# Side-chain swaps in a minibinder for an HU family protein

The target is an HU family DNA-binding protein from Eubacteriales.

Target sequence: MVKNDVLRNVAGKLEGYSQKDVEAVLSAYAEVVIETLTNDKTEKVPLIGIGNFTAKHVDEKSGIVQLGENKGSTWHKDAEDQLAFKISKSVKTLA

Starting binder: SSEEEEEKEREARRAMRAALRELEDAAEELEEGDPSMSLKDQVMKVILAGLGFLLAVAAAANQ

Predicted starting complex, target first:
């Protein structure tokens, strides 16, 4: 099901809400997810009935460029936090 | 008829499995990071896939 189909179906469940209204609400929820997990890496933000958004730590990495113009130089990627989504077991049971 | 009921169940199950695959794909893309998409767009894709799954479940429940 594509984005516009989802928005149309959700708006159809509500009285007085357009597809743009629904999209605005979901966009705000996405911002809450990002802000929450940026500010607290131990939080979980639920998408009710589906699963949870979480923070995942990605360790620092580095190495030596193996090919090309920059062969022999170092590369470096800082440790960072990324987002993940864990699908609930109940969703997998339903399918 | 019994055949119609079985066909509706198969269609609903196929739709739910397809929606679950979309959700799994979106979750995987979020975790790996897609440089062609903003973080917000990646999160939104997961949200929309999850709601798509709930809609498929709701449709199956009305069978």
């Amino acid at each position: 099901m594509v984005k516009n189909d989802v928005l149309r179906n959700v708006a159809g469940k509500l009285e007085g809400y357009s597809q743009k209204d629904v999209e605005a609400v979901l966009s705000a929820y996405a911002e809450v997810v990002i802000e929450t997990l940026t500010n607290d890496k131990t939080e979980k933000v639920p998408l009710i009935g589906i699963g949870n958004f979480t923070a995942k730590h990605v360790d620092e990495k580095s190495g030596i460029v193996q090919l090309g113009e920059n062969k022999g130089s170092t590369w470096h990627k800082d440790a960072e936090d990324q987002l993940a989504f864990k699908i609930s077991k109940s969703v997998k049971t339903l399918a | 008829s019994s055949e119609e009921e079985e066909e509706k169940e198969r269609e609903a199950r196929r739709a739910m499995r397809a929606a679950l695959r979309e959700l799994e794909d979106a979750a995987e893309e979020l975790e790996e990071g897609d440089p062609s998409m903003s973080l917000k767009d990646q999160v939104m894709k997961v949200i929309l896939a999850g709601l798509g799954f709930l809609l498929a479940v709701a449709a199956a429940a009305n069978q």

All structures and binding changes here are computed predictions, unconfirmed by measurement.

## Trial 1: leucine 30 to phenylalanine, phenylalanine 53 to leucine

Problem: The template, or best design so far, is initially the starting binder. Its Leu30, in helix 1, touches target Phe53, Leu83 and Ala84. Its Phe53, in helix 2, touches target Val91 and Leu94. Do these swaps strengthen predicted binding?

Solution: No, it stays about the same, and the template stands. Phe30 keeps the same partners, while Leu53 reaches only Val91. Both sites stay hydrophobic, which may explain the tolerance.

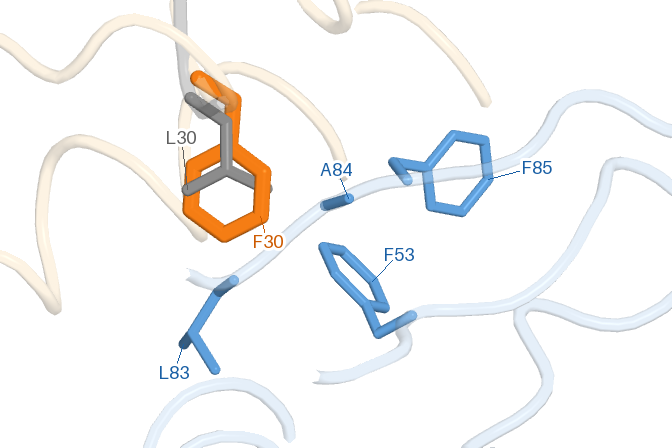
Leucine 30 to phenylalanine near target Phe53, Leu83 and Ala84, with the old side chain gray, the new orange and target residues blue. The close-ups each come from a single predicted structure, whose polar contacts are dashed; a bond that most other predictions lack is treated as absent in the text.

## Trial 2: isoleucine 47 to arginine, leucine 48 to phenylalanine, leucine 55 to glutamine

Problem: In binder helix 2, Ile47 meets target Tyr29, Ala30 and Phe53; Leu48 meets Lys3 and Val6; and Leu55 meets Met1, Val6 and Asn9. Is this variant predicted to hold on as well as before?

Solution: No, far less well. It cannot be placed reliably on the target. Charge, bulk and polarity together probably disrupt the hydrophobic face.

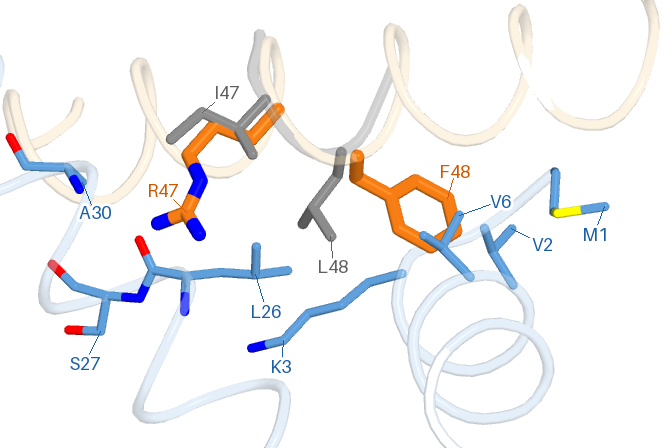
Isoleucine 47 to arginine and leucine 48 to phenylalanine, overlaid on the earlier pose near target Val6 and Ala30.

## Trial 3: glutamate 11 to arginine, leucine 54 to arginine

Problem: Binder Glu11, in helix 1, has no lasting target contact. Leu54, in helix 2, rests on target Ile50. Is predicted binding tighter or looser?

Solution: Much tighter, and this variant becomes the template. Arg54 still rests on Ile50 and adds a hydrogen bond to the target's Gly49 backbone. Its long stem and polar tip plausibly serve both roles. Arg11 makes no steady contact, but its contribution is not tested separately.

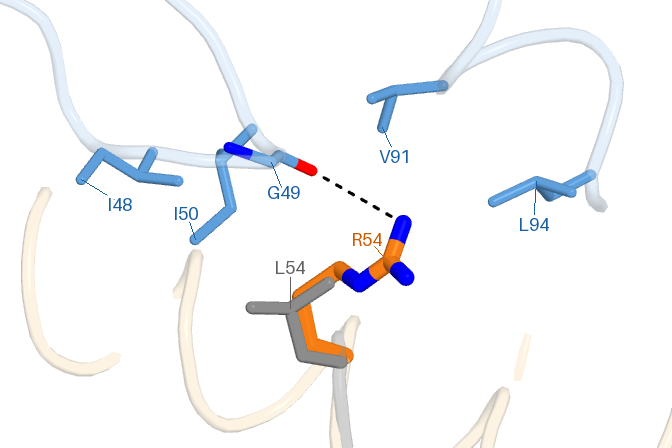
Leucine 54 to arginine near target Gly49 and Ile50.

## Trial 4: glutamate 22 to aspartate, arginine 54 to asparagine

Problem: Binder Glu22, in helix 1, grazes target Met1, while Arg54 engages Gly49 and Ile50. Do these shorter residues strengthen predicted binding?

Solution: No, it weakens. Asp22 still grazes Met1. Asn54 touches Ile50 but lacks the Gly49 hydrogen bond, probably for want of reach.

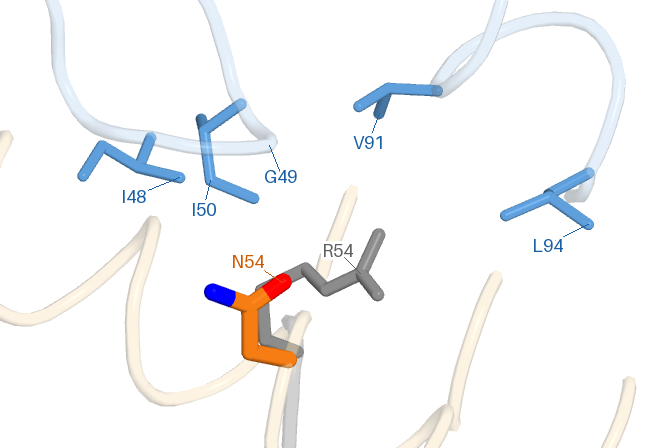
Arginine 54 to asparagine near target Gly49 and Ile50.

## Trial 5: methionine 16 to alanine, phenylalanine 53 to methionine, valine 57 to leucine

Problem: These binder residues cover the target's C-terminal end. Met16 touches Ala95, Phe53 touches Val91, Leu94 and Ala95, and Val57 touches Leu94. Does the modelled variant hold on as well?

Solution: No, less well. Ala16 hardly reaches Ala95, Met53 shifts to Ile50 and Val91, and Leu57 keeps Leu94. Thinner coverage of the target's end may be responsible.

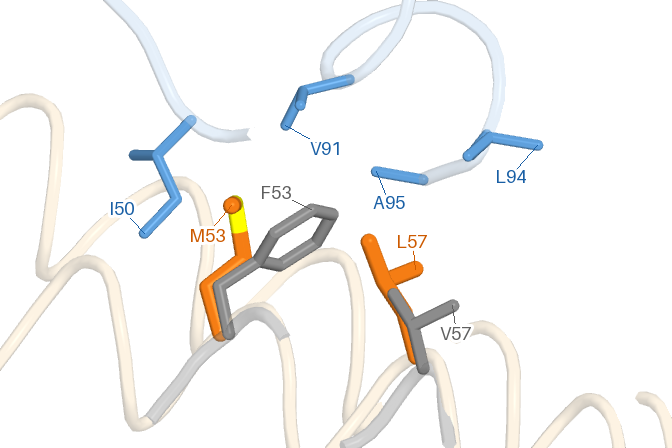
Phenylalanine 53 to methionine and valine 57 to leucine near target Val91 and Leu94.

## Trial 6: lysine 40 to isoleucine, glycine 52 to methionine

Problem: In binder helix 2, Lys40 hydrogen-bonds to target Ser27, forms a salt bridge with target Glu31 and lies against Ile34. Gly52 brushes target Met1 and Val6. Is tighter or looser binding expected?

Solution: Much looser. Ile40 touches target Ala30, Glu31 and Ile34 but cannot make either polar link, a likely cost. Met52 reaches Met1, and its separate effect is unknown.

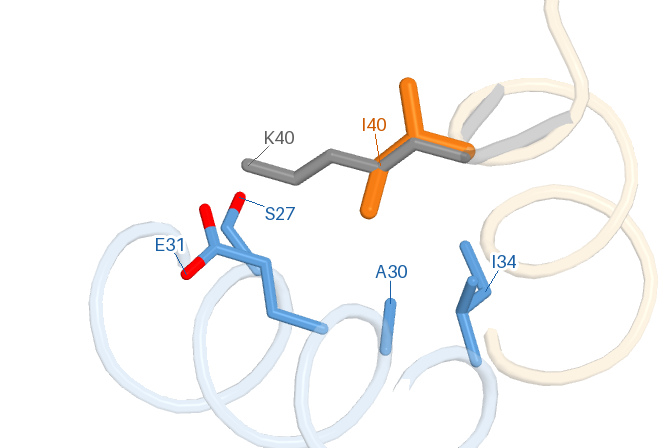
Lysine 40 to isoleucine near target Ser27, Glu31 and Ile34.

## Trial 7: leucine 39 to isoleucine, arginine 54 to glycine

Problem: Binder Leu39, in helix 2, spans target Ile34 and Leu83. Arg54 engages Gly49 and Ile50. Do these swaps strengthen computed binding?

Solution: No, it weakens greatly. Ile39 keeps only Leu83, and Gly54 loses the hydrogen bond and most contact with Ile50. Glycine may also destabilize the helix.

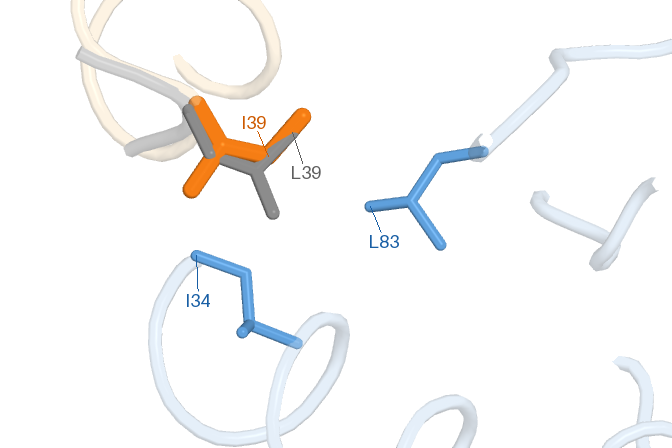
Leucine 39 to isoleucine near target Ile34 and Leu83.

## Trial 8: leucine 30 to arginine, leucine 39 to glutamate

Problem: Both binder leucines touch target Leu83. Leu30 also meets target Phe53 and Ala84, and Leu39 meets Ile34. Is the variant predicted to hold on as well?

Solution: No, far less well. No trustworthy pose emerges, probably because burying charges against this hydrophobic patch costs them their surrounding water.

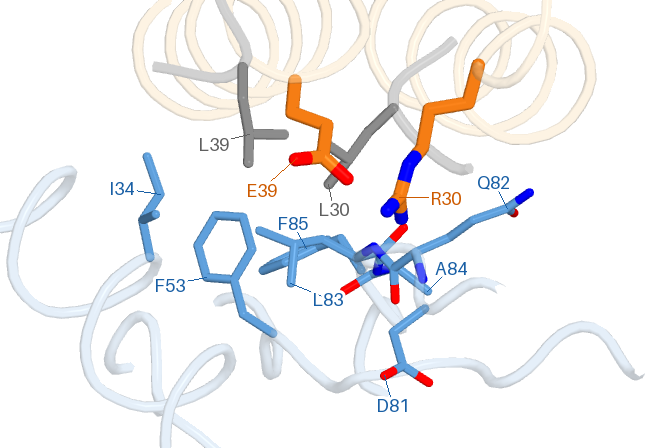
Leucine 30 to arginine and leucine 39 to glutamate, overlaid on the earlier pose near target Ile34, Phe53 and Leu83.

## Trial 9: lysine 40 to tyrosine, arginine 54 to serine

Problem: Binder Lys40 makes polar links to target Ser27 and Glu31, and Arg54 to Gly49. Does the modelled variant bind more tightly or more loosely?

Solution: More loosely. Tyr40 keeps a hydrogen bond to Ser27 but gives up the salt bridge. Ser54 misses Gly49 and only skims Ile50. Either loss could matter.

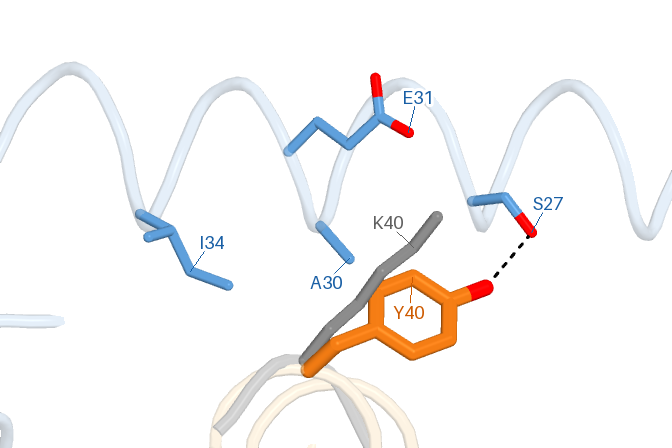
Lysine 40 to tyrosine near target Ser27 and Glu31.

## Trial 10: glutamate 31 to aspartate, leucine 39 to methionine, phenylalanine 53 to serine

Problem: Binder Glu31, in helix 1, forms a salt bridge with target Lys56. Binder Leu39 spans Ile34 and Leu83, and binder Phe53 covers Val91, Leu94 and Ala95. Do these swaps strengthen predicted binding?

Solution: No, it weakens greatly. Asp31 preserves the salt bridge and Met39 keeps its partners, but Ser53 merely brushes Val91. Binder Arg54 also loses its bond to Gly49. Lost hydrophobic cover at position 53 is the likeliest cause, though it is not isolated.

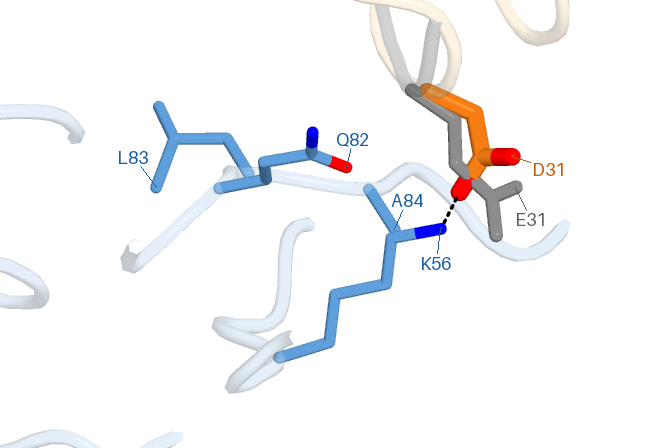
Glutamate 31 to aspartate near target Lys56.

## Trial 11: leucine 20 to phenylalanine, isoleucine 47 to leucine, leucine 48 to methionine

Problem: Binder Leu20, in helix 1, touches target Lys92 and Ala95. Ile47 meets target Leu26, Tyr29, Ala30 and Phe53, while Leu48 meets Lys3 and Val6. Is the variant expected to hold on as well?

Solution: No, less well. Phe20 and Met48 both gain partners, but binder Leu47 trades target Ala30 and Phe53 for target Leu47. Shape at this central position may matter more than added contacts elsewhere.

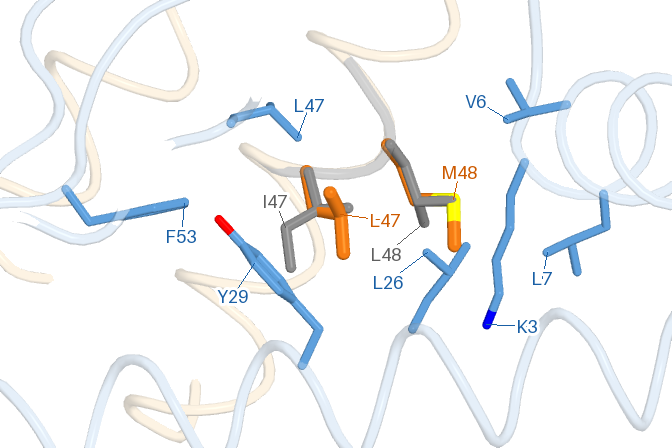
Isoleucine 47 to leucine and leucine 48 to methionine near target Val6, Leu26 and Tyr29.

## Trial 12: leucine 39 to phenylalanine, valine 57 to tryptophan

Problem: Binder Leu39 sits between target Ile34 and Leu83, and Val57, late in helix 2, touches Leu94. Is predicted binding tighter or looser with aromatic rings here?

Solution: Looser. Phe39 loses Leu83 and scarcely meets Ile34. Trp57 keeps Leu94, but binder Phe53 loses it, and Arg54 loses its bond to Gly49. The rings may be too bulky.

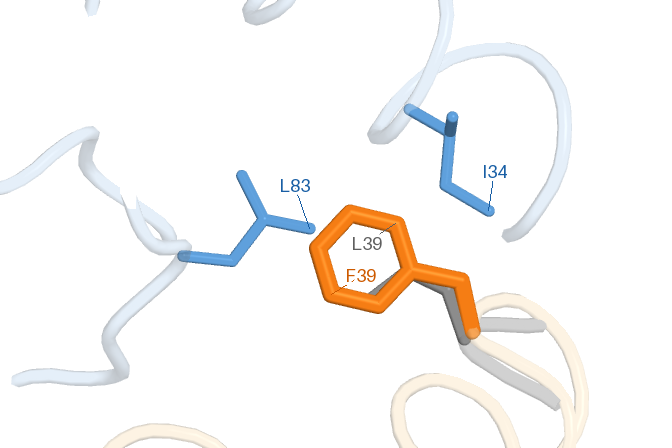
Leucine 39 to phenylalanine near target Ile34 and Leu83.

## Trial 13: lysine 40 to aspartate, valine 43 to asparagine

Problem: Binder Lys40 pairs with target Ser27 and Glu31. Val43, a turn along helix 2, nestles among target Ala30, Val33, Ile34 and Phe53. Do these swaps strengthen modelled binding?

Solution: No, it weakens greatly. Asp40 loses both polar links and may repel target Glu31. Asn43 hydrogen-bonds to the Ala30 backbone but leaves Val33 and Ile34, probably a poor trade in a hydrophobic pocket.

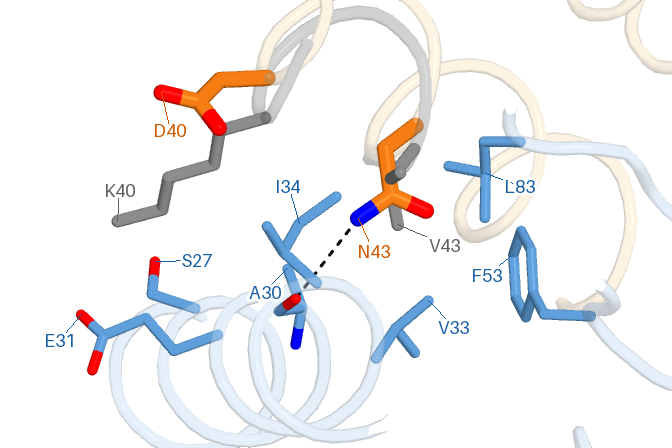
Lysine 40 to aspartate and valine 43 to asparagine near target Ala30, Glu31 and Ile34.

## Trial 14: methionine 16 to isoleucine, arginine 54 to leucine

Problem: Binder Met16, in helix 1, touches target Ala95, and Arg54 engages Gly49 and Ile50. Is the variant predicted to hold on as well?

Solution: No, less well. Ile16 keeps Ala95 and Leu54 keeps Ile50, but the Gly49 hydrogen bond disappears. Arg11 is still present, which suggests that Arg54 contributes to the gain in trial 3.

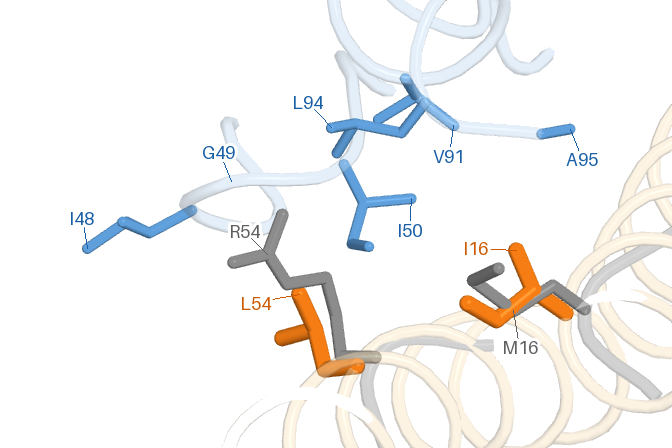
Methionine 16 to isoleucine and arginine 54 to leucine near target Gly49, Ile50 and Ala95.

## Trial 15: methionine 16 to isoleucine, glutamine 42 to leucine, glycine 52 to alanine

Problem: Binder Met16 touches target Ala95. In helix 2, Gln42 has no lasting target contact, and Gly52 brushes Met1 and Val6. Is computed binding tighter or looser?

Solution: Tighter, and all three swaps enter the template. Ile16 keeps Ala95, Leu42 makes no steady contact, and Ala52 settles against target Met1. Alanine may fill a small gap and steady the helix, but the credit belongs to the set.

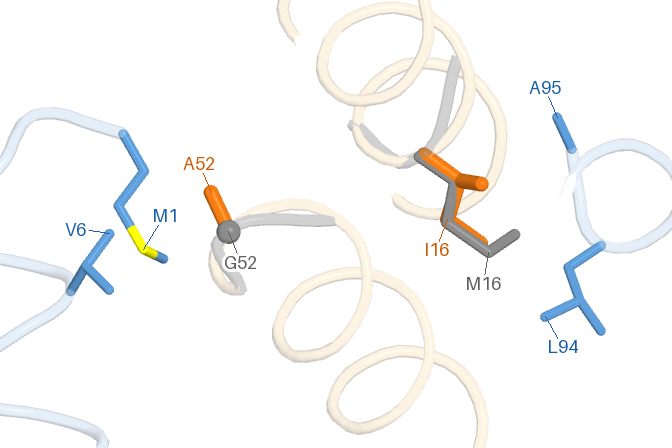
Methionine 16 to isoleucine and glycine 52 to alanine near target Met1 and Ala95.

## Trial 16: leucine 48 to glutamine, leucine 51 to aspartate, phenylalanine 53 to tryptophan

Problem: Binder Leu48 touches target Lys3 and Val6, Leu51 touches Val6 and Leu26, and Phe53 touches Val91 and Leu94. Do these helix 2 swaps strengthen predicted binding?

Solution: No, it weakens greatly. None of the new residues keeps steady contact, and Ala52 and Arg54 lose links too. Polar groups facing target Val6 and Leu26 probably help dislodge this stretch.

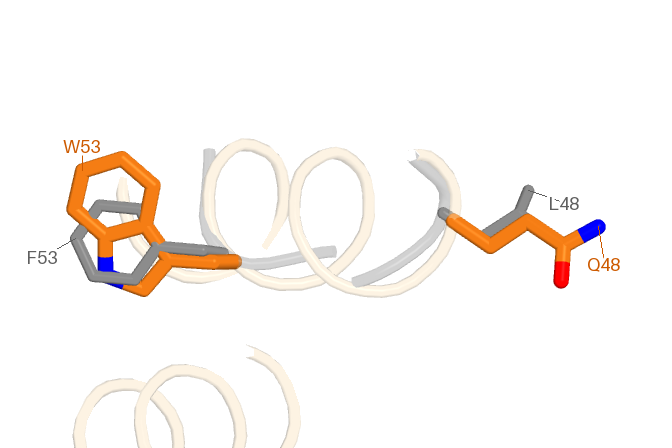
Leucine 48 to glutamine and phenylalanine 53 to tryptophan, with the old binder overlaid on the new pose and no target residue near enough to draw.

## Trial 17: isoleucine 16 to methionine, alanine 27 to serine, alanine 52 to glycine

Problem: Binder Ile16 touches target Ala95, Ala27 in helix 1 grazes Phe85, and Ala52 touches Met1. Does the modelled variant hold on as well?

Solution: No, less well. All three new residues make only glancing contact. Leu42 remains, hinting that Ile16 or Ala52 matters, although Ser27 could also be at fault.

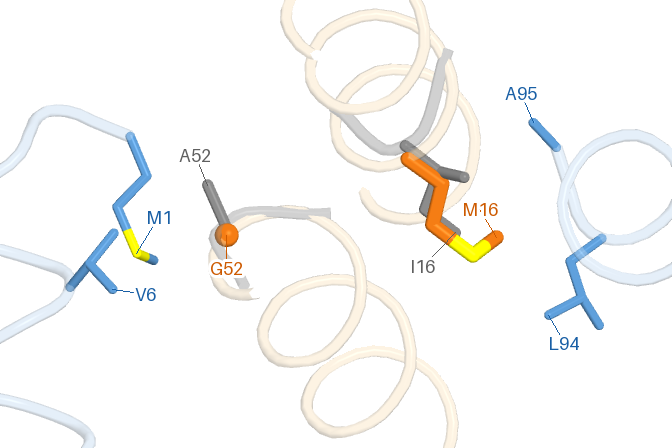
Isoleucine 16 to methionine and alanine 52 to glycine near target Met1 and Ala95.

## Trial 18: glutamate 22 to aspartate, leucine 55 to lysine

Problem: Binder Glu22 has no steady contact in this template, while Leu55 covers target Met1, Val6 and Asn9. Is tighter or looser binding predicted?

Solution: Much looser. Asp22 also lacks steady contact, and Lys55 keeps only Asn9. Losing hydrophobic cover of Met1 and Val6 seems the likeliest reason.

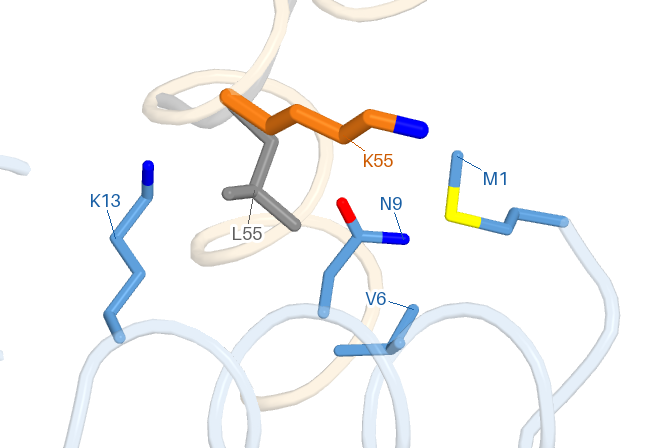
Leucine 55 to lysine near target Met1, Val6 and Asn9.

## Trial 19: leucine 20 to phenylalanine, leucine 23 to phenylalanine

Problem: Both leucines, in binder helix 1, touch target Ile87. Do these swaps strengthen predicted binding?

Solution: No, it stays about the same, and the template stands. Phe20 adds target Lys92 and Ala95, and Phe23 adds Ile50 and Phe85. Binder Arg17 and Glu24 lose contacts, perhaps offsetting those gains.

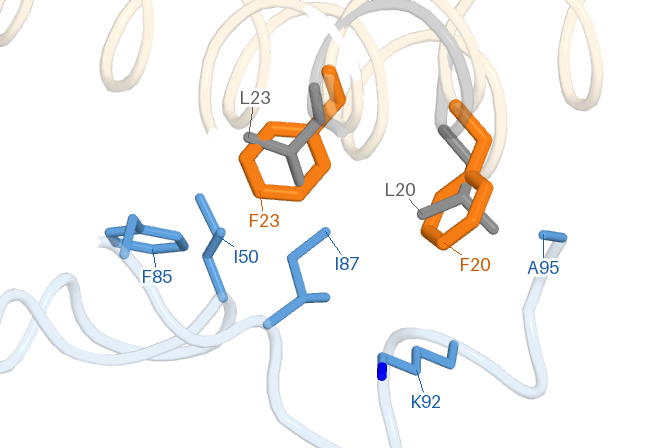
Leucines 20 and 23 to phenylalanine near target Phe85, Ile87 and Ala95.

## The final design

The best design comes from trial 15 and carries Arg11, Ile16, Leu42, Ala52 and Arg54. It is predicted to bind far better than the starting binder, with a confidently modelled interface.

Final binder: SSEEEEEKERRARRAIRAALRELEDAAEELEEGDPSMSLKDLVMKVILAGLAFRLAVAAAANQ

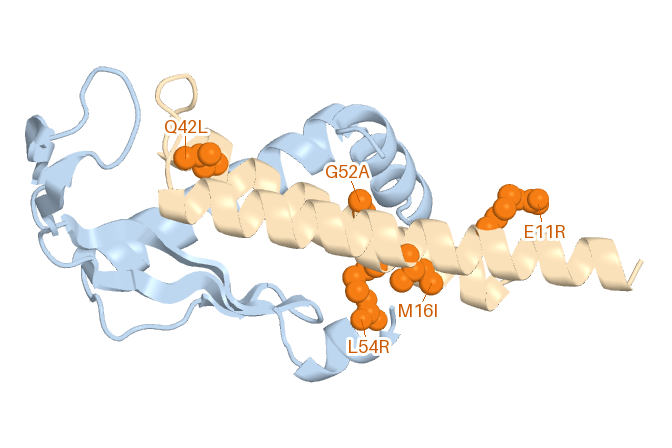
The final complex, with the target pale blue, the binder pale orange and side chains changed from the start as orange spheres.

## What this target wants

The predictions favor a hydrophobic face on binder helix 2, although every trial combines swaps, so individual preferences are inferences. Leu39, Val43 and Ile47, helped by Leu30 on helix 1, cover the patch around target Ala30, Ile34, Phe53 and Leu83. Leu48, Leu51, Leu55 and the small Ala52 cover target Met1, Val6 and Leu26. Ile16, Val57 and a sizeable hydrophobic residue at binder position 53 cover the target's C-terminal end.

At the edges, the predictions favor long, positively charged side chains: Lys40 for target Ser27 and Glu31, and Arg54 for the Gly49 backbone and Ile50. An acidic residue at binder position 31 pairs with target Lys56 throughout the improved designs.

They disfavor polar or charged groups on the hydrophobic face, shorter or uncharged replacements at positions 40 and 54, and aromatic rings at 39 and 57 together. Larger rings at 20 and 23 are tolerated but bring no predicted gain.